Interviewer: A lone phenylalanine sits among the leucines, alanines and arginines of this site on a Streptomyces ANTAR domain-containing protein.

The target sequence is: MAFFAISRSRPLTLLSAADLATENERLERECEQLRRAVASHAVVDQALGAVVALGQIAPEEAWRALRDVSQRTNTKLRTVAEHVLAFAQGAELPEAERLELRRAIARYRR

The starting nanobody is: QVQLVESGGGVVQPGRSLRLSCAASGSTSKVQILGWYRQAPGKQRELVASIVIGLELENYADSVKGRFTISRDNSKNTMYLQMNSLKPEDTAVYYCYAYEVTRYPDGRVETRDYWGQGTQVTVSS

Computed backbone of the complex, before any changes:
């Protein structure tokens, strides 16, 4: 029995069982690379969600708020994100970041 | 544990004002968010106003901005909702809400929601 596989980088073709095994290994490697990329951005994305929820603002304004806090406190964006995520889980936010986050949320609300 | 008791609901004419109170008791030191929700007949419960305590940040639903004000009196462990310029569409059961987050030394995080029993607000001509 012949199978057809669809790939973004290859036209639809008639594949043998060995060809299917090779393509599956390639796709699994691509998925793992994509999973690693997603994991490396996860804390910033989670902090974005926390700011959306806490500030009741749109995701694009939440991005601008995080960026502003990072710039105004001279703190790396990832570090600010880690602090915001911890704050959403009950930790205290460093005072300078707390003040700048409050101001940024107020600035980007309509 | 946190216990919440609302008061101040009632029947009023459009354009009038009411002030809701929510007395909190028990261990409130871990409460991160306080708020008011409402539920009108046939509708889903919706956020009206909230305070994020650690940011001192107030949030309001669009439908109540400029008319309602949330506030706290820390000395009485009481939260308020001042409702001005009331409209028939504000008719609902209003619930006090507290969101508790406990962070343990080992890194575990527990969250709890606390709700009052609700107080009816009816705005009718």
């Amino acid at each position: 029995m012949a199978f057809f596989a669809i790939s973004r980088s290859r036209p639809l073709t008639l594949l043998s069982a060995a060809d299917l095994a090779t393509e599956n290994e390639r796709l699994e490697r691509e998925c793992e690379q994509l999973r690693r990329a997603v994991a490396s951005h996860a804390v910033v994305d989670q902090a974005l969600g926390a700011v959306v929820a806490l500030g009741q603002i749109a995701p694009e304004e939440a991005w601008r708020a995080l960026r502003d806090v990072s710039q105004r406190t001279n703190t790396k964006l990832r570090t600010v994100a880690e602090h915001v995520l911890a704050f959403a889980q009950g930790a205290e936010l460093p005072e300078a970041e707390r003040l700048e986050l409050r101001r940024a949320i107020a600035r980007y609300r309509r | 544990q946190v216990q919440l008791v609302e008061s101040g609901g009632g029947v009023v004419q459009p354009g009038r004002s009411l002030r809701l109170s929510c007395a909190a008791s028990g261990s409130t030191s871990k409460v991160q968010i306080l708020g008011w929700y409402r539920q009108a007949p046939g509708k889903q419960r919706e956020l009206v106003a909230s305070i994020v305590i650690g940011l001192e940040l107030e949030n309001y639903a669009d439908s109540v901005k400029g008319r309602f004000t949330i506030s706290r009196d820390n000395s009485k462990n009481t939260m308020y909702l001042q409702m001005n310029s009331l409209k028939p569409e504000d008719t609902a059961v209003y619930y006090c809400y507290a969101y508790e987050v406990t962070r343990y030394p080992d890194g575990r995080v527990e969250t709890r929601d606390y709700w009052g029993q609700g107080t009816q607000v009816t705005v009718s001509s």

How do they meet?

Designer: Every structure and binding verdict here comes from computation, not experiment. In the binder's CDR2 loop, Val52 and Leu55 rest against target Phe87, and Glu56 forms a salt bridge with target Arg102. CDR3 reaches target Gln89.

Interviewer: The first candidate is p.Ile33Val/p.Leu55Trp. Binder Ile33 grazes target Leu54, while binder Leu55 lies against target Phe87, Arg98 and Leu101. What happens?

Designer: The pair is predicted to diminish binding sharply. No reliable pose emerges. Tryptophan may be too bulky, though either substitution could be responsible.

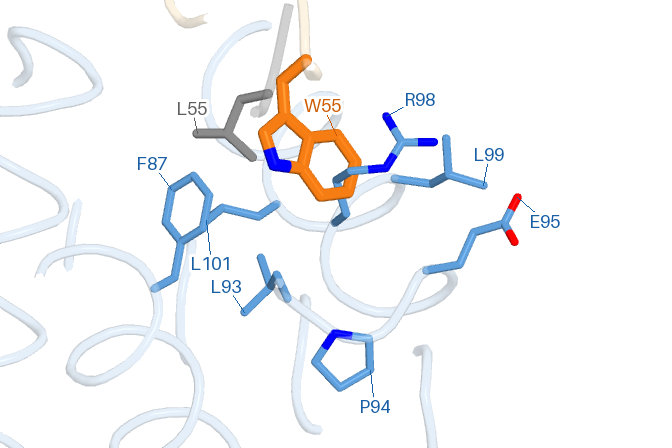
Binder p.Leu55Trp is overlaid on the earlier pose near target Phe87, Arg98 and Leu101, with the old side chain gray, the new orange and target residues blue. In every panel, a dashed line is a polar contact in that particular model; some don't hold up in repeat predictions, and the text doesn't count them.

Interviewer: And p.Gly54Arg/p.Asn59Tyr/p.Arg103Lys? Binder Asn59 hydrogen-bonds to target Arg109 and the Leu54 backbone; the other two make only glancing contact.

Designer: This is computed to be highly unfavorable, with no dependable pose. Losing the asparagine's hydrogen bonds is one possible cause.

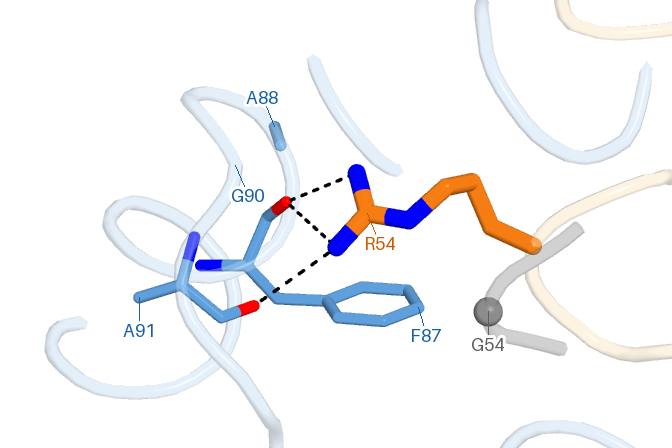
Binder p.Gly54Arg is shown with target Phe87 and Ala88.

Interviewer: What about p.Ile33Leu/p.Gly54Gln? The isoleucine brushes target Leu54, the glycine target Phe87 and Arg98.

Designer: It is less likely to bind, by the model. The glutamine meets target Phe87 and Glu92 and hydrogen-bonds to the Leu93 backbone. However, the pose shifts and binder Val52 leaves target Phe87, which may outweigh those gains.

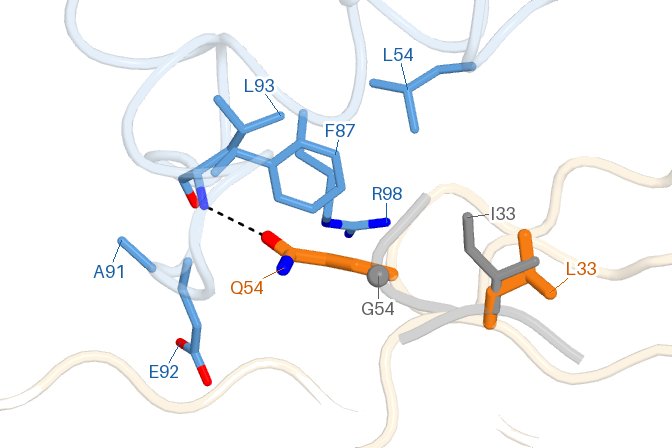
Binder p.Ile33Leu/p.Gly54Gln is shown with target Leu54, Phe87, Glu92 and Leu93.

Interviewer: How does p.Val52Ile fare, where valine touches target Leu54 and Phe87?

Designer: It is predicted to diminish binding. The pose becomes uncertain; perhaps this arrangement lacks room for another carbon.

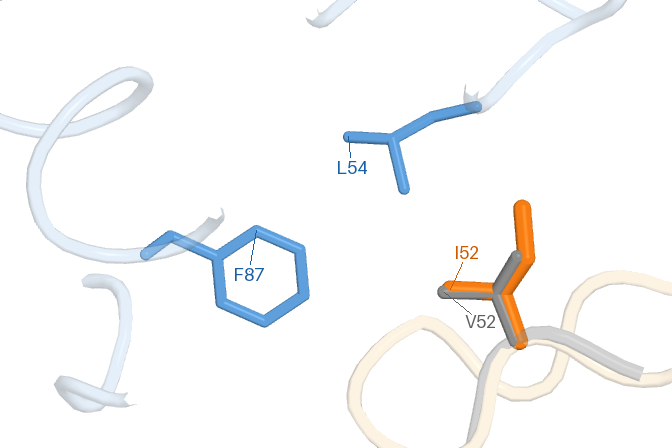
Binder p.Val52Ile is shown with target Leu54 and Phe87.

Interviewer: Take p.Gln32Asn/p.Tyr99Arg/p.Arg103Leu. The glutamine hydrogen-bonds to target Phe87's backbone, the tyrosine has no stable partner, and the arginine skims target Ala86, Gln89 and Ala91.

Designer: Together they are predicted to boost binding, making this the best design so far. In a shifted pose, binder Asn32 and Arg99 hydrogen-bond to the backbones of target Ala88 and Ala53, respectively. Binder Leu103 settles against target Gln46, Leu85 and Gln89. The Glu56 salt bridge to the target disappears, but backbone bonds and nonpolar packing plausibly compensate. No substitution can be credited alone.

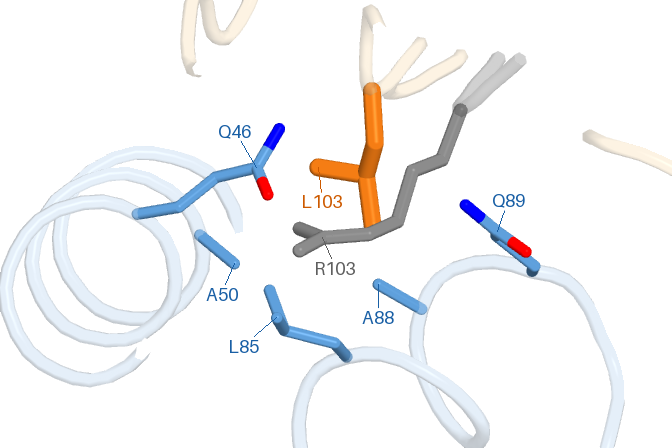
Binder p.Arg103Leu is shown with target Gln46, Leu85 and Gln89, the old binder overlaid on the new pose.

Interviewer: Building on that, what of p.Val52Leu/p.Leu57Val/p.Leu103Val? Binder Val52 now just grazes target Leu54 and Arg109, binder Leu57 contacts target Arg102 and Ile105, and binder Leu103 sits as you describe.

Designer: The combination is computed to be unfavorable. Binder Leu52 meets target Leu54, but binder Val57 trades target Ile105 for Ala106, and binder Val103 keeps only target Leu85. The valines may lack reach.

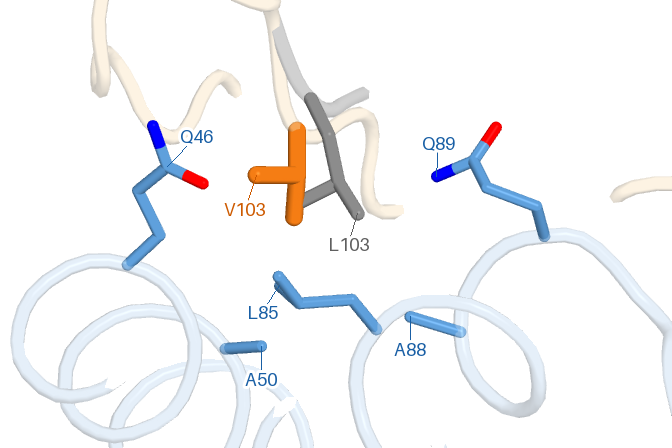
Binder p.Leu103Val is shown with target Gln46, Leu85 and Gln89.

Interviewer: And p.Glu58Thr, whose glutamate hardly reaches target Arg109?

Designer: By the model, it is less likely to bind. Threonine's backbone bonds to target Arg109, but binder Leu55, Glu56 and Arg99 lose hydrogen bonds, apparently a poor exchange.

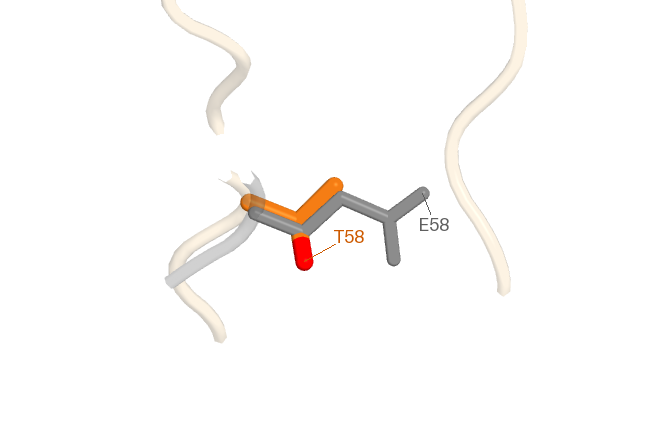
Binder p.Glu58Thr is shown with no target residue near enough to draw.

Interviewer: Consider p.Ile53Thr/p.Leu57Met. The isoleucine brushes target Phe87; the leucine rests on target Arg102 and Ile105.

Designer: That is computed to be strongly unfavorable. No convincing pose remains, so contacts cannot explain why.

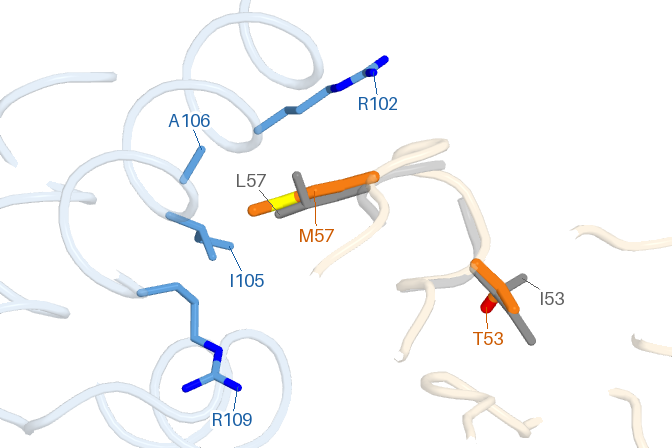
Binder p.Ile53Thr/p.Leu57Met is shown with target Arg102, Ile105, Ala106 and Arg109.

Interviewer: What about p.Leu57Val/p.Leu103Arg, replacing the leucines against target Ile105 and Leu85, respectively?

Designer: It is far less likely to bind, by the model, and finds no settled pose. Shortening one nonpolar contact while charging another may undermine both loops.

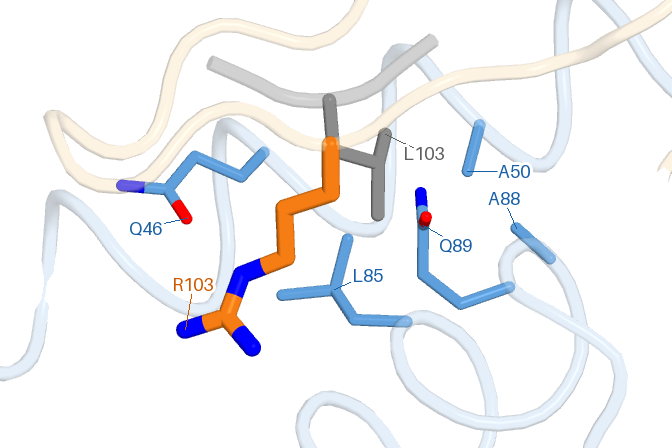
Binder p.Leu103Arg is shown with target Gln46, Leu85 and Gln89.

Interviewer: And p.Gly54Trp/p.Val109Leu? The glycine skims target Phe87 and Arg98; the valine contacts target Gln46 and Gly49.

Designer: These are predicted to diminish binding. Tryptophan lies against target Leu54, Phe87, Leu93 and Leu101, and leucine against target Gly49 and Ala50. Yet binder Leu55 loses target Phe87, and binder Asn32 its hydrogen bond, suggesting that the new contacts displace useful ones.

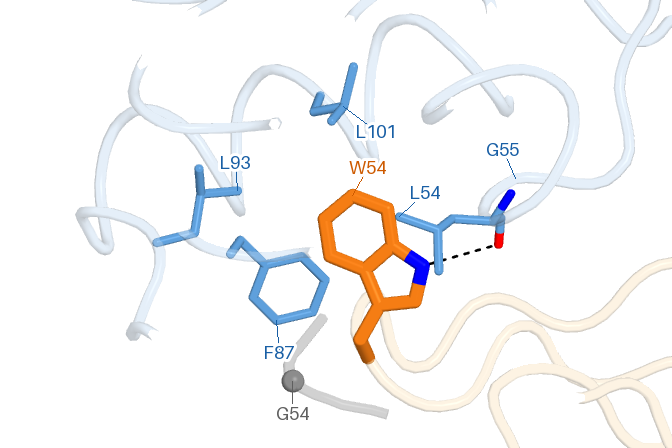
Binder p.Gly54Trp is shown with target Leu54, Phe87, Leu93 and Leu101.

Interviewer: How about p.Leu103Phe, where leucine touches target Gln46, Leu85 and Gln89?

Designer: It is computed to be unfavorable. The ring contacts target Ala50, Leu85, Ala88 and Gln89, but binder Arg108, Val109 and Thr111 lose contacts. Its bulk probably unsettles CDR3.

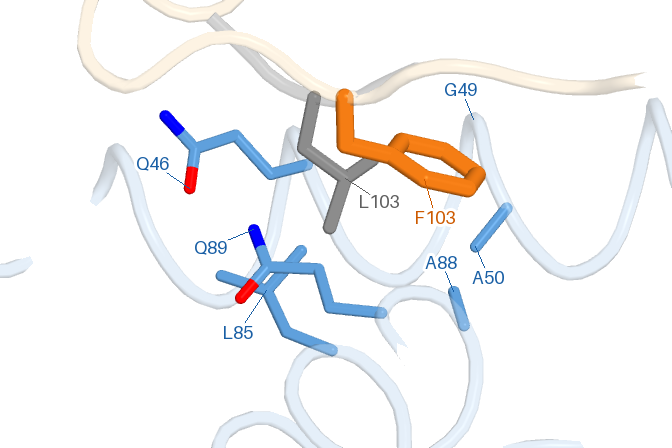
Binder p.Leu103Phe is shown with target Ala50, Leu85, Ala88 and Gln89.

Interviewer: Take p.Leu55His. This leucine nestles against target Phe87, Arg98 and Leu101, while its backbone hydrogen-bonds to target Arg98 and Arg102.

Designer: Histidine is predicted to diminish binding greatly. There is no trustworthy pose; a polar ring likely suits this greasy patch poorly.

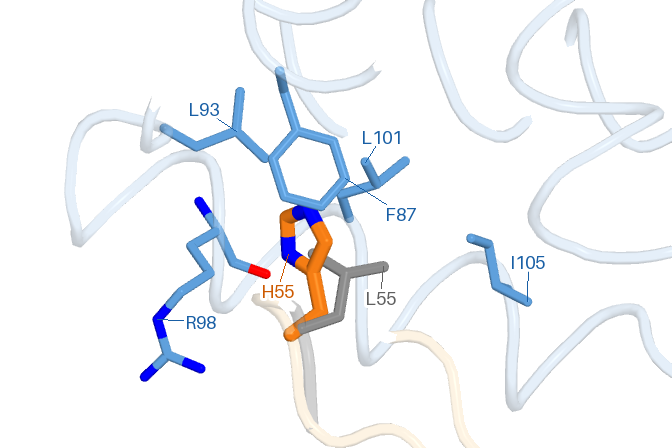
Binder p.Leu55His is overlaid on the earlier pose near target Phe87, Arg98 and Leu101.

Interviewer: And p.Leu55Ile, starting from those same contacts?

Designer: By the model, it is much less likely to bind. Isoleucine touches target Phe87, Arg98 and Arg102 but misses Leu101, and CDR3 loses contacts with target Ala53 and Gln46. Leucine's shape seems to matter beyond its hydrophobicity, since isoleucine is the same size but branches nearer the backbone.

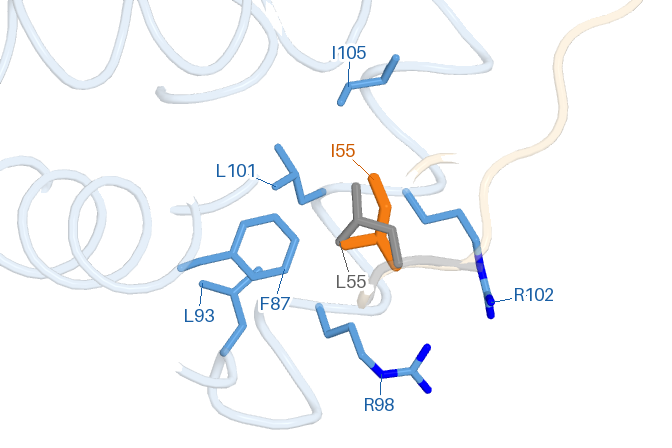
Binder p.Leu55Ile is shown with target Phe87, Arg98, Leu101 and Arg102.

Interviewer: What of p.Arg99Ser/p.Gly107Asp? The arginine bonds to target Ala53's backbone; the glycine grazes target Gln46.

Designer: Predicted binding is essentially unchanged, so neither is kept. Serine has no lasting contact and aspartate meets target Gln46. Binder Val101 gains target Leu54 and Ala88, perhaps offsetting the lost hydrogen bonds.

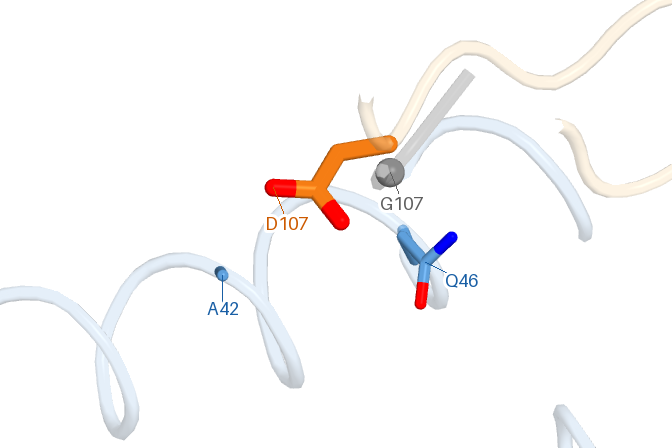
Binder p.Gly107Asp is shown with target Ala42 and Gln46.

Interviewer: And p.Glu56Leu, where the glutamate's backbone bonds to target Arg102?

Designer: That is computed to be very unfavorable, leaving no credible pose. Negative charge may matter beside the target's arginines even without a salt bridge.

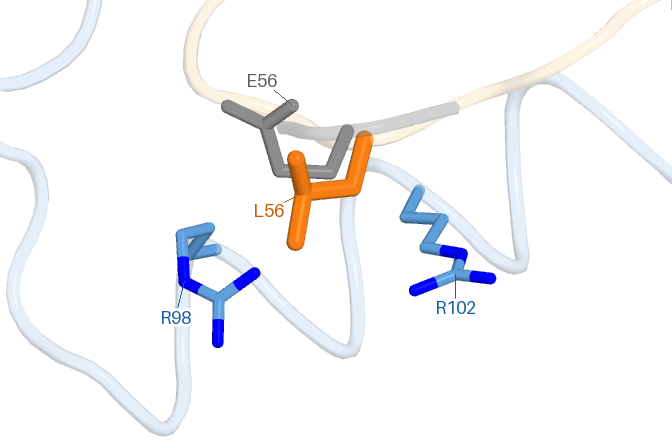
Binder p.Glu56Leu is shown with target Arg98 and Arg102.

Interviewer: How does p.Gly54Glu fare, at the glycine skimming target Phe87 and Arg98?

Designer: It is predicted to diminish binding severely, and the pose is unresolved. Every candidate replacing this glycine falls behind, so the loop may need its smallness or flexibility.

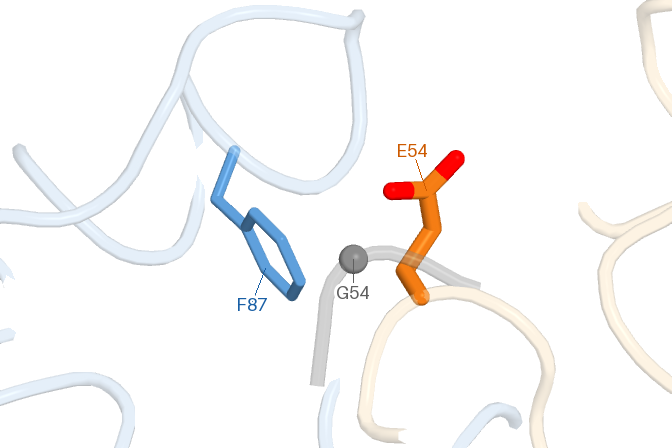
Binder p.Gly54Glu is shown with target Phe87.

Interviewer: What about p.Lys30His, at a CDR1 lysine with no stable target partner?

Designer: It is more likely to bind, by the model, and becomes the best design so far. Histidine leans on target Gln89, plausibly extending the interface with its flat ring.

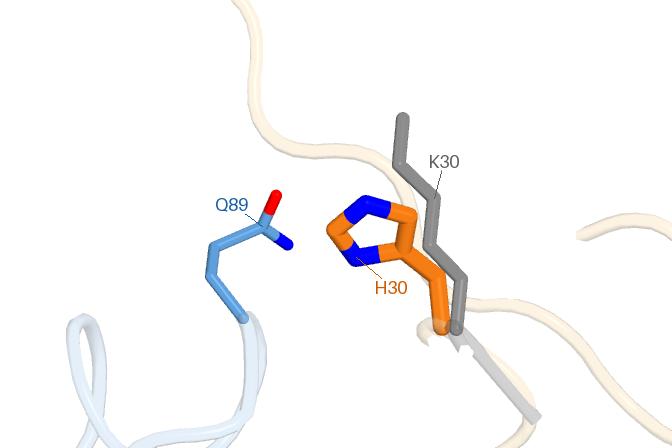
Binder p.Lys30His is shown with target Gln89.

Interviewer: And p.Val52Ile/p.Glu110Val? The valine now rests on target Leu54; the glutamate has no consistent contact.

Designer: The pair is computed to be favorable and is kept. Binder Ile52 reaches target Ile105 and binder Leu57 adds target Ala106 and Arg109, although binder Leu103 loses target Gln46. Isoleucine alone fares worse in the starting design, so the shifted pose may now accommodate it. Binder Val110 makes no stable contact, but could contribute indirectly.

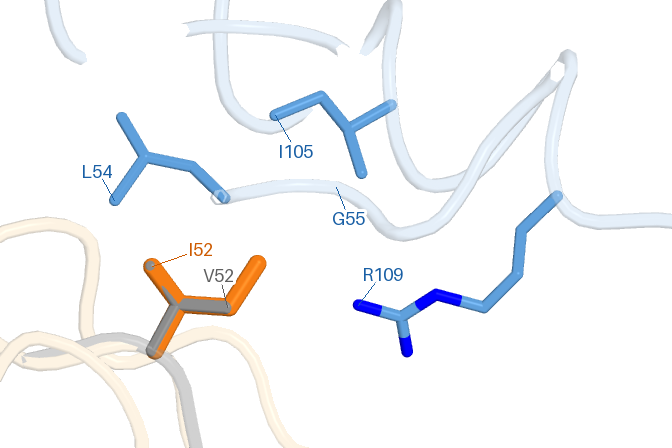
Binder p.Val52Ile is shown with target Leu54, Gly55, Ile105 and Arg109.

Interviewer: Which design is best overall?

Designer: The one carrying p.Lys30His/p.Gln32Asn/p.Val52Ile/p.Tyr99Arg/p.Arg103Leu/p.Glu110Val. By the model, it is far more likely to bind than the start, and its interface is confidently predicted.

Its sequence is: QVQLVESGGGVVQPGRSLRLSCAASGSTSHVNILGWYRQAPGKQRELVASIIIGLELENYADSVKGRFTISRDNSKNTMYLQMNSLKPEDTAVYYCYAREVTLYPDGRVVTRDYWGQGTQVTVSS

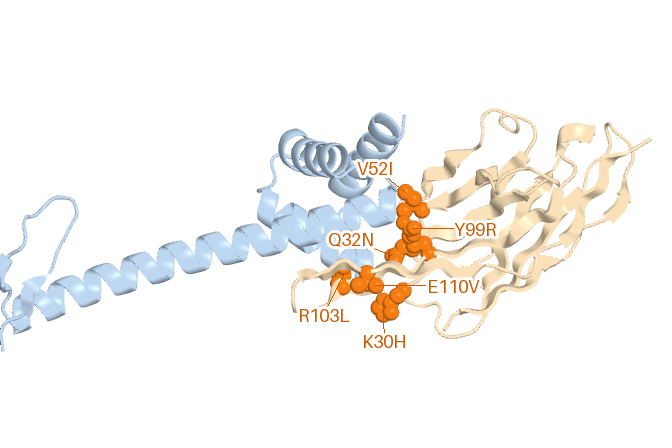
The whole complex shows the target in pale blue and the binder in pale orange, with side chains that differ from the start as orange spheres.

Interviewer: So what does this target want from a binder?

Designer: The predictions favor closely fitted nonpolar side chains. In CDR2, that means binder Leu55 against target Phe87 and Leu101, and binder Ile52 and Leu57 against target Ile105, with glycine kept at binder position 54 and glutamate at 56. In CDR3, it means Leu103 against target Leu85 and Gln89.

Around that core, they favor binder His30 on target Gln89 and hydrogen bonds from binder Asn32 and Arg99 to the target backbone, though that arginine appears replaceable in at least one combination. They argue against rings or altered branching at binder position 55, side chains at 54, and a larger, smaller or charged residue at 103, although some of those appear only in combinations. Above all, they disfavor gaining a local contact at the expense of several around it.